# Fitting a minibinder to a helical surface of a TfoX N family protein

A surface that mixes greasy side chains with charged ones poses an awkward chemical problem: a binder must cover the nonpolar parts without leaving a charge stripped of water and short of a partner. Our target, a putative TfoX N family protein from Pseudomonadota, presents such a surface, and the binder is a helical miniprotein of 66 residues.

Target sequence: MSKGEKRLRDLKGFGPKSEEILATVGIHSVDDFMLADSYELYAKLKAKVKGTGLNSIYSIIGAKENIDWREVAKQRKTEVLMRLDEMGLAPK

Starting binder: NEEEELSEEEEAEMERLLVRFLRFLRRYGVRAEARALAEDTPRVRRFRPYLERALRDYAALRAAAQ

Predicted starting complex, target first:
């Protein structure tokens, strides 16, 4: 198991920019990322990072589950939109 | 045909419509969704498959939460 070698940028759908963005909200390791609640993390990103949109929440879920974020968007869209709307964070 | 590719702008429009639709379902219940789907506007007609899928998903998620 390569727990100490895996970087945020190595997660599915992530790269160096994802790593930089996550750092701005205090996520510096894969372990921290995996422990964070996906929707609470999205809320932090939405509040602090310009340009944060639905692809970000799909990407977070996809990176945690090792699924292409486009497949997450196709399969989980209703679930995600309902949850975001309950949190006051759904797109307008 | 749910495999039809939407442009980035079309997808954003569809997602906004879905949020409004799901919000109506939560606030007004099943009868409001029947009226919304029965409307014959260009937007409802264009995105109807996505609305119908959202309705099925919504019903399943609500049943699982009870």
């Amino acid at each position: 198991m390569s727990k100490g070698e895996k970087r945020l940028r190595d997660l599915k759908g992530f790269g160096p920019k994802s790593e930089e963005i996550l750092a701005t909200v205090g996520i510096h390791s894969v372990d921290d990322f995996m422990l964070a609640d996906s929707y609470e993390l999205y809320a932090k990103l939405k509040a602090k990072v310009k340009g944060t949109g639905l692809n970000s929440i799909y990407s977070i879920i996809g990176a945690k589950e090792n699924i292409d974020w486009r497949e997450v968007a196709k399969q989980r869209k209703t679930e995600v939109l309902m949850r975001l709307d309950e949190m006051g964070l759904a797109p307008k | 045909n749910e495999e039809e590719e939407l442009s980035e702008e079309e997808e954003a429009e569809m997602e906004r419509l879905l949020v409004r639709f799901l919000r109506f379902l939560r606030r007004y219940g099943v009868r409001a969704e029947a009226r919304a789907l029965a409307e014959d506007t260009p937007r409802v007609r264009r995105f109807r498959p996505y609305l119908e899928r959202a309705l099925r998903d919504y019903a399943a998620l609500r049943a699982a939460a009870q």

The site runs mainly from the target's Lys74 to Asp85, with Leu54 and the loop from Ala90 to Lys92 alongside. The binder's first helix lies across Lys77, Thr78, Leu81, Met82 and Asp85, while its third helix meets Lys74, Thr78, Glu79 and Met82.

Every structure and binding outcome here is a computer prediction, with no measurement behind it. Each candidate carries mutations in the incumbent, the best binder so far, and is judged against it.

## Glu15Asp/Phe24Val

The complex with the binder bearing Glu15Asp/Phe24Val is predicted to be tighter than the starting one. Asp15, a methylene shorter than glutamate, still rests against the target's Leu54 and pairs with its Lys77. Position 24 makes no lasting target contact before or after. Elsewhere, the binder's Arg23 now nestles against Asp85, and its Glu11 gives up a salt bridge to Lys77. Neither mutation can be credited alone, and both go into the new incumbent.

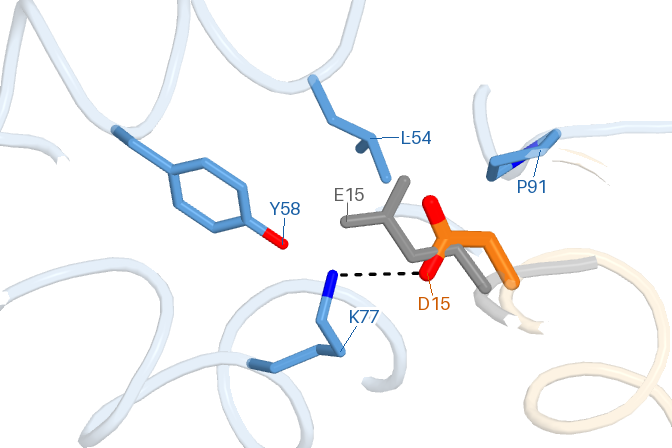
Glu15Asp near the target's Leu54, Lys77 and Pro91, with the old side chain gray, the new one orange and target residues blue. Each close-up shows one of several predicted models, with close polar atoms joined by dashes; a bond that most other predictions lack is treated as absent in the text.

## Thr41Pro

Put simply, Thr41Pro is expected to make the binder stick more tightly. Neither residue at this loop position holds on to the target, though the binder's Leu61 gains contact with the target's Thr78. Proline restricts the backbone and may help position the helices, but the contacts alone don't explain the gain. Pro41 joins the incumbent.

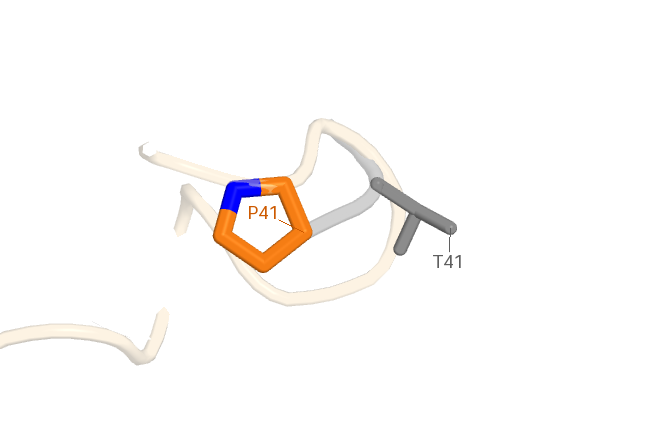
Thr41Pro, with the old binder laid onto the new pose and no target residue close enough to draw.

## Arg53Thr

In silico, Arg53Thr should leave affinity about where it is. The binder's arginine reaches from the third helix to hydrogen bond with the backbone of the target's Lys74, and the much shorter threonine has no consistent contact. That bond appears dispensable, perhaps because water replaces it readily. The incumbent stays.

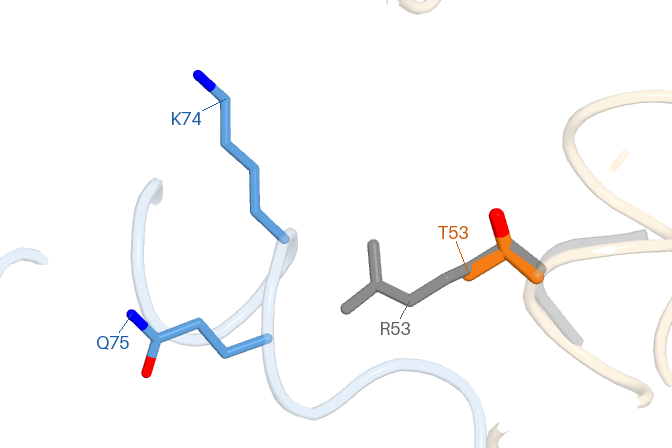
Arg53Thr beside the target's Lys74 and Gln75.

## Tyr58His/Leu61Tyr

The predicted outcome of Tyr58His/Leu61Tyr is a large loss of engagement. His58 still touches the target's Met82, but with a smaller, more polar ring. Tyr61 abandons the leucine's contacts with Thr78 and Glu79 and also leans on Met82. The third helix probably fits less well, though either mutation could be responsible.

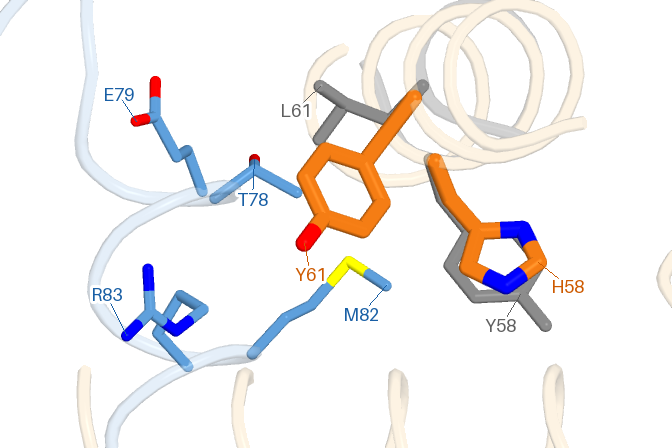
Tyr58His/Leu61Tyr with the target's Thr78, Glu79, Met82 and Arg83.

## Leu61Glu

With Leu61Glu, the modelled complex is looser than the incumbent's. The leucine lies against the target's Thr78 and Glu79, whereas glutamate touches Met82 and brings its negative charge close to Glu79. Repulsion and lost packing are plausible causes. Like tyrosine, it fails to keep the leucine's footing.

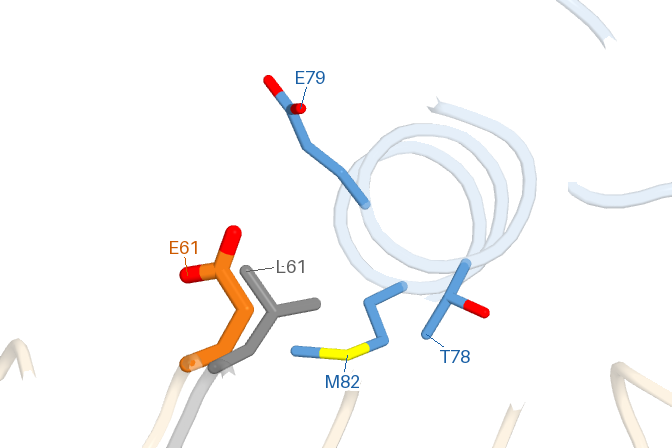
Leu61Glu among the target's Thr78, Glu79 and Met82.

## Leu22Gln/Arg26Ser

Leu22Gln/Arg26Ser is predicted to make the binder stick far less tightly. Leu22 covers the target's Thr78 and Met82, while polar glutamine only grazes these and Leu81. Serine cannot replace Arg26's salt bridge to Asp85, and the binder's Arg53 also lets go of Lys74. Nonpolar packing and charge pairing suffer together, so their costs cannot be separated.

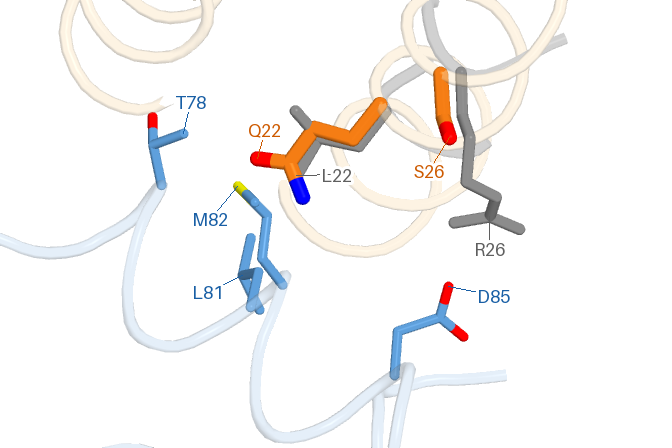
Leu22Gln/Arg26Ser facing the target's Thr78, Leu81, Met82 and Asp85.

## Glu11Gln/Arg16Glu

In silico, Glu11Gln/Arg16Glu should make little difference to affinity. Position 11 merely brushes the target's Lys77 as either residue. Glu16 lies along Pro91 and Lys92 just as arginine does, despite the reversed charge, which suggests that this contact depends more on the side chain's carbon stem than on its tip. The incumbent is kept.

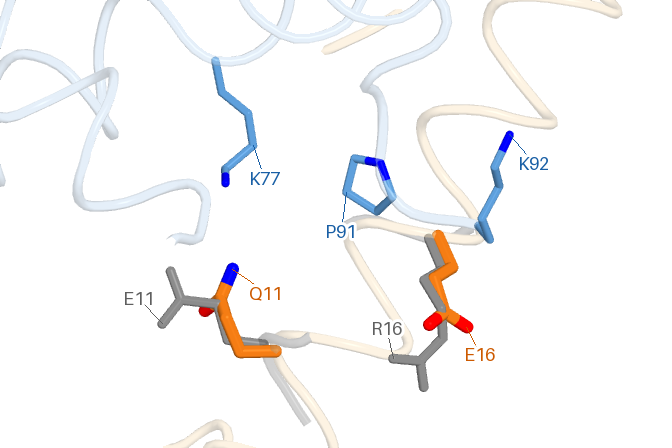
Glu11Gln/Arg16Glu near the target's Lys77, Pro91 and Lys92.

## Leu22Phe/Arg53Gln

For Leu22Phe/Arg53Gln, the computed result is a loss of engagement. Phe22 keeps the target's Thr78 and Met82 and adds Leu81, while Gln53 drops the hydrogen bond to Lys74. Since threonine at 53 sheds that bond harmlessly, suspicion falls on the ring at 22, although it is not tested alone. Touching more of the target need not mean fitting it better.

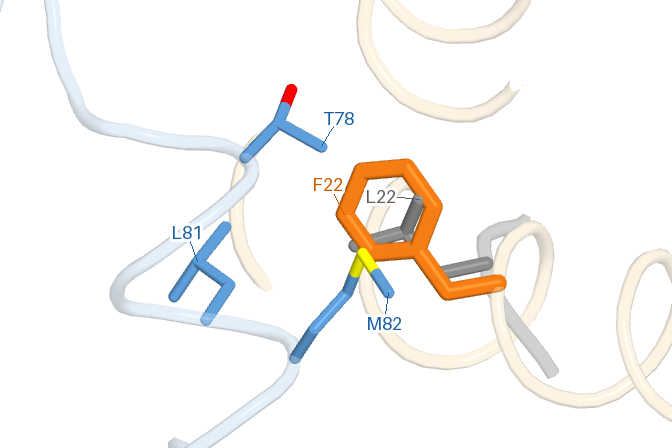
Leu22Phe against the target's Thr78, Leu81 and Met82.

## Ala54Lys

The complex carrying Ala54Lys is predicted to be far looser than the incumbent's. The binder's alanine, in the third helix, only just reaches the target's Thr78. With lysine there, no reliable binding arrangement emerges, so the new contacts are unknown. My reading is that the alanine marks a close approach with little room for a long, charged side chain.

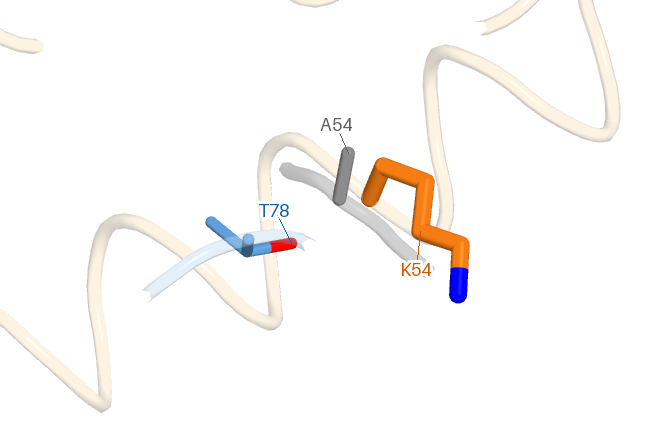
Ala54Lys beside the target's Thr78.

## Met14Glu/Arg23Ser

Put simply, Met14Glu/Arg23Ser is expected to weaken the binder's hold greatly. Met14 lies along the target's Lys77, but glutamate makes no stable contact, despite its complementary charge. Ser23 offers Asp85 a hydrogen bond in place of arginine's salt bridge and packing.

Elsewhere, the binder's Leu22 gains Leu81 and its Arg62 pairs with Glu86, while Arg16 leaves Pro91 and Arg53 leaves Lys74. The interface seems to shift, and the new contacts do not compensate.

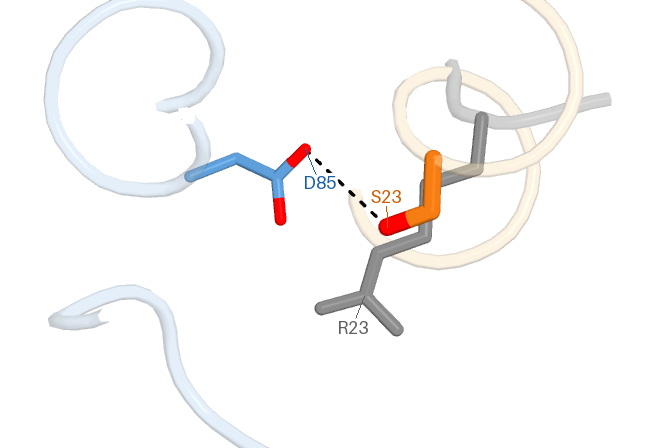
Arg23Ser opposite the target's Asp85.

## Arg16Lys/Leu22Met

In silico, Arg16Lys/Leu22Met should lower affinity sharply. Lys16 retains the target's Lys92 but loses Pro91, and Met22 adds Leu81 to the leucine's contacts. The binder's Asp15 now presses on Lys77 and Leu81, and Leu61 on Met82. Meanwhile, Leu18 comes off Lys77, and the hydrogen bonds from Arg53 to Lys74 and Asp57 to Thr78 disappear. Both mutations look conservative, yet together they appear to unsettle both contacting helices.

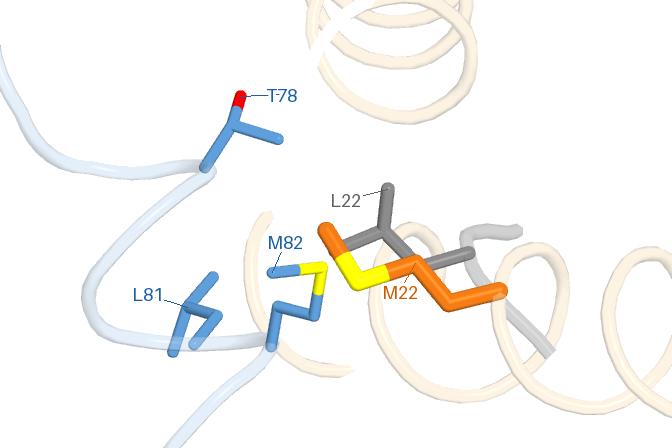
Leu22Met with the target's Thr78, Leu81 and Met82.

## Asp15Glu/Leu18Phe

Asp15Glu/Leu18Phe brings a large predicted loss of engagement. Glu15 restores the starting residue and keeps the same contacts with the target's Leu54 and Lys77. Phe18 covers Lys77 and Leu81, as leucine does, and extends to Thr78. The binder's Leu22 gains Leu81, while its Leu61 loses Thr78. The ring may be wedging the surfaces apart, though the reversion at 15 could contribute.

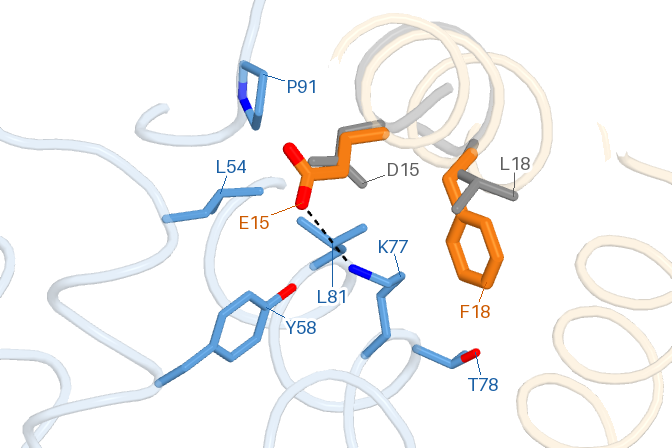
Asp15Glu/Leu18Phe near the target's Leu54, Lys77, Thr78 and Leu81.

## Leu18Trp

With Leu18Trp, the modelled complex is much looser than the incumbent's. Tryptophan keeps the contacts with the target's Lys77 and Leu81 and even adds a hydrogen bond to Thr78, so missing contacts don't explain the result. Here the mutation stands alone, and together with the phenylalanine candidate it suggests a space suited to leucine and too tight for an aromatic ring.

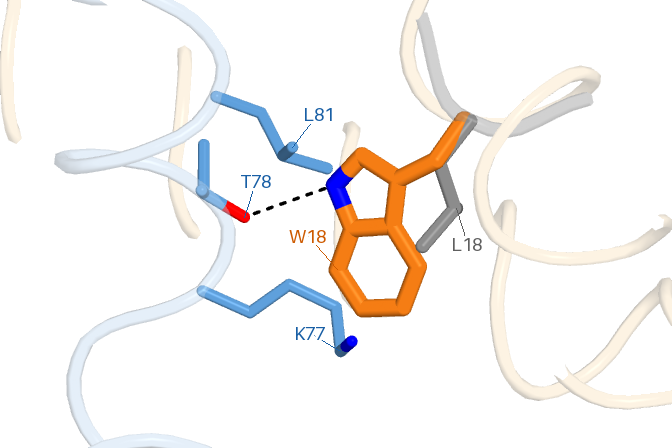
Leu18Trp against the target's Lys77, Thr78 and Leu81.

## Asp15Asn

Asp15Asn is expected to leave the binder sticking about as well as before. Asparagine still rests on the target's Leu54 and meets Lys77 with a hydrogen bond instead of a salt bridge, while the binder's Met14 slips off that lysine. A short polar side chain seems sufficient, even without a charge. The incumbent retains Asp15.

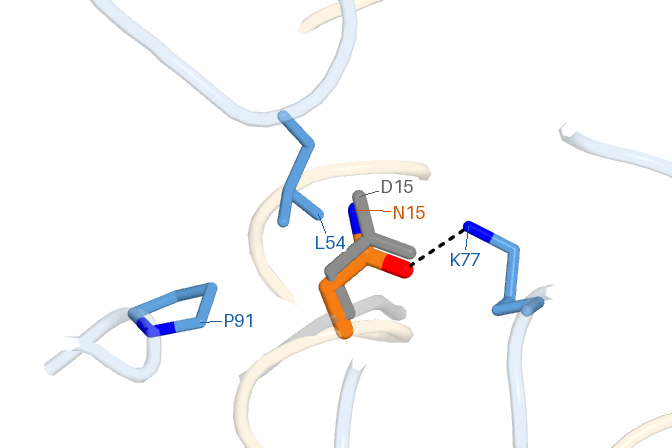
Asp15Asn near the target's Leu54, Lys77 and Pro91.

## Val19Asn/Ala54Tyr

In silico, Val19Asn/Ala54Tyr should reduce affinity severely. The binder's Val19 sits on the target's Leu81 and Ala90, and its Ala54 skims Thr78, but the mutant has no trustworthy pose to compare. An amide is a poor match for that nonpolar patch, and tyrosine, like lysine, may be too large at 54. Either could suffice.

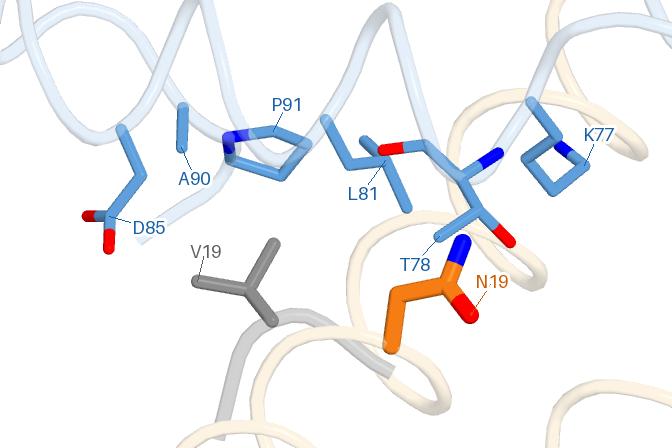
Val19Asn laid onto the incumbent's pose, near the target's Leu81, Ala90 and Pro91.

## Arg16His/Leu22Phe

The computed effect of Arg16His/Leu22Phe on engagement is a large loss. His16 keeps the target's Pro91 and Lys92 and adds a hydrogen bond to the Lys92 backbone. Phe22 again spreads over Thr78, Leu81 and Met82, and the binder's Arg53 releases Lys74. Phe22 is common to both this setback and the earlier one with Gln53, which points to the ring without clearing the histidine.

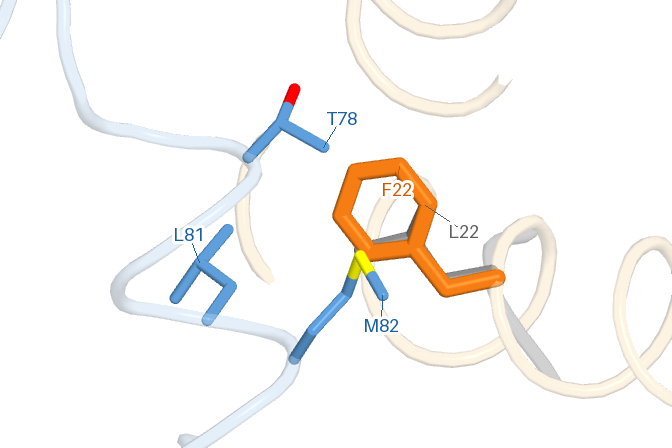
Leu22Phe beside the target's Thr78, Leu81 and Met82.

## Leu18Phe/Leu22Gly

The complex bearing Leu18Phe/Leu22Gly is predicted to be far looser, and it cannot be placed with confidence. In the incumbent, these leucines together cover the target's Lys77, Thr78, Leu81 and Met82. Adding bulk at one while emptying the other is evidently no fair exchange, and glycine may also destabilize the helix.

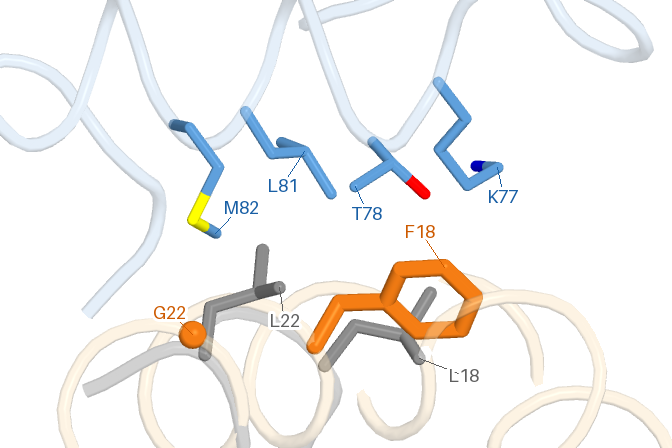
Leu18Phe/Leu22Gly with the target's Lys77, Thr78, Leu81 and Met82.

## Leu22Val/Asp57Pro

Put simply, Leu22Val/Asp57Pro is expected to make the binder stick far less tightly. The incumbent's Leu22 and Asp57 converge on the target's Thr78, the aspartate both touching it and hydrogen bonding to it. The mutant yields no dependable pose. Valine has less reach than leucine, while proline cannot make the aspartate's bond and may kink the third helix.

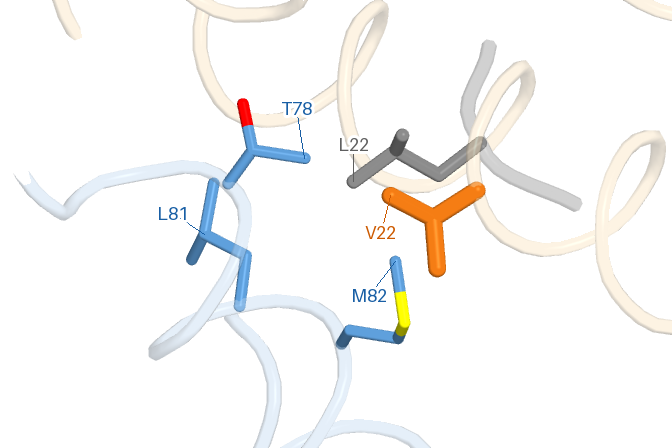
Leu22Val facing the target's Thr78, Leu81 and Met82.

## Asp15Met/Arg23Lys

In silico, Asp15Met/Arg23Lys should lower affinity markedly. Met15 gives up the target's Leu54 and the salt bridge to Lys77, lying instead against Lys77 and Leu81. Lys23 preserves arginine's pairing and packing with Asp85, but the binder's Arg16 loses Pro91 and its Leu61 loses Thr78. Since neutral asparagine is tolerated at 15, lost charge alone is an unlikely cause. Methionine's size and lack of polarity may matter, as may the change at 23.

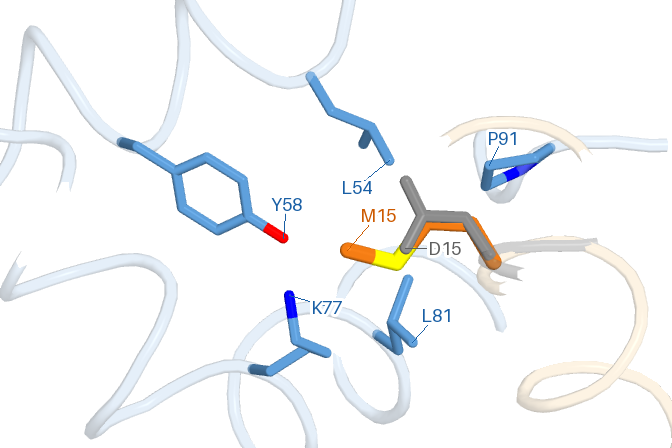
Asp15Met among the target's Leu54, Lys77 and Leu81.

## The best design overall

The best design carries Glu15Asp/Phe24Val/Thr41Pro. It is predicted to bind more tightly than the starting binder, and its interface is modelled with confidence.

Final binder: NEEEELSEEEEAEMDRLLVRFLRVLRRYGVRAEARALAEDPPRVRRFRPYLERALRDYAALRAAAQ

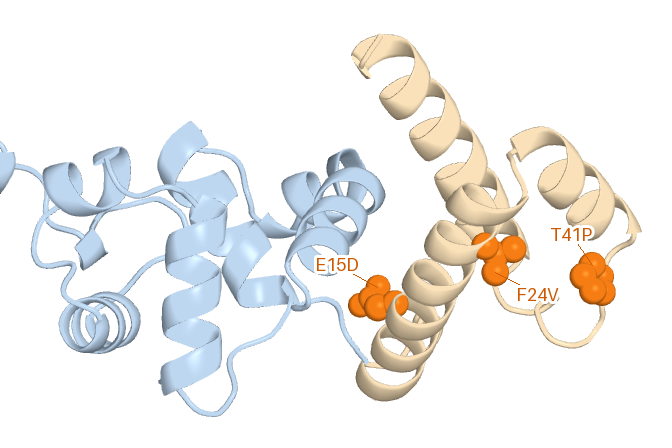
The whole final complex, with the target pale blue, the binder pale orange and side chains that differ from the start shown as orange spheres.

## What this target wants from a binder

The predictions favor a close, aliphatic fit over the target's Lys77, Thr78, Leu81 and Met82. On the binder, that means leucine at 18 and 22, with Val19 covering Leu81 and Ala90. Aromatic bulk at 18 fares badly, as does every candidate that replaces Leu22, although each of those carries a second mutation. On the third helix, they favor a small residue at 54 and leucine at 61, with no acid facing the target's Glu79.

Around this core, they favor a short polar residue at 15 for the target's Lys77. Arg23 and Arg26 opposite Asp85 are worth keeping, as are Met14, Asp57 and Tyr58, though the evidence for these and for Val19 comes only from paired mutations. Positions 11 and 53 look more forgiving, and 16 accepts glutamate alongside Gln11. Away from the interface, Pro41 is favored and Val24 is carried along with Asp15. Above all, the predictions argue against enlarging a core side chain simply to gain contacts, because this surface appears to reward fit over reach.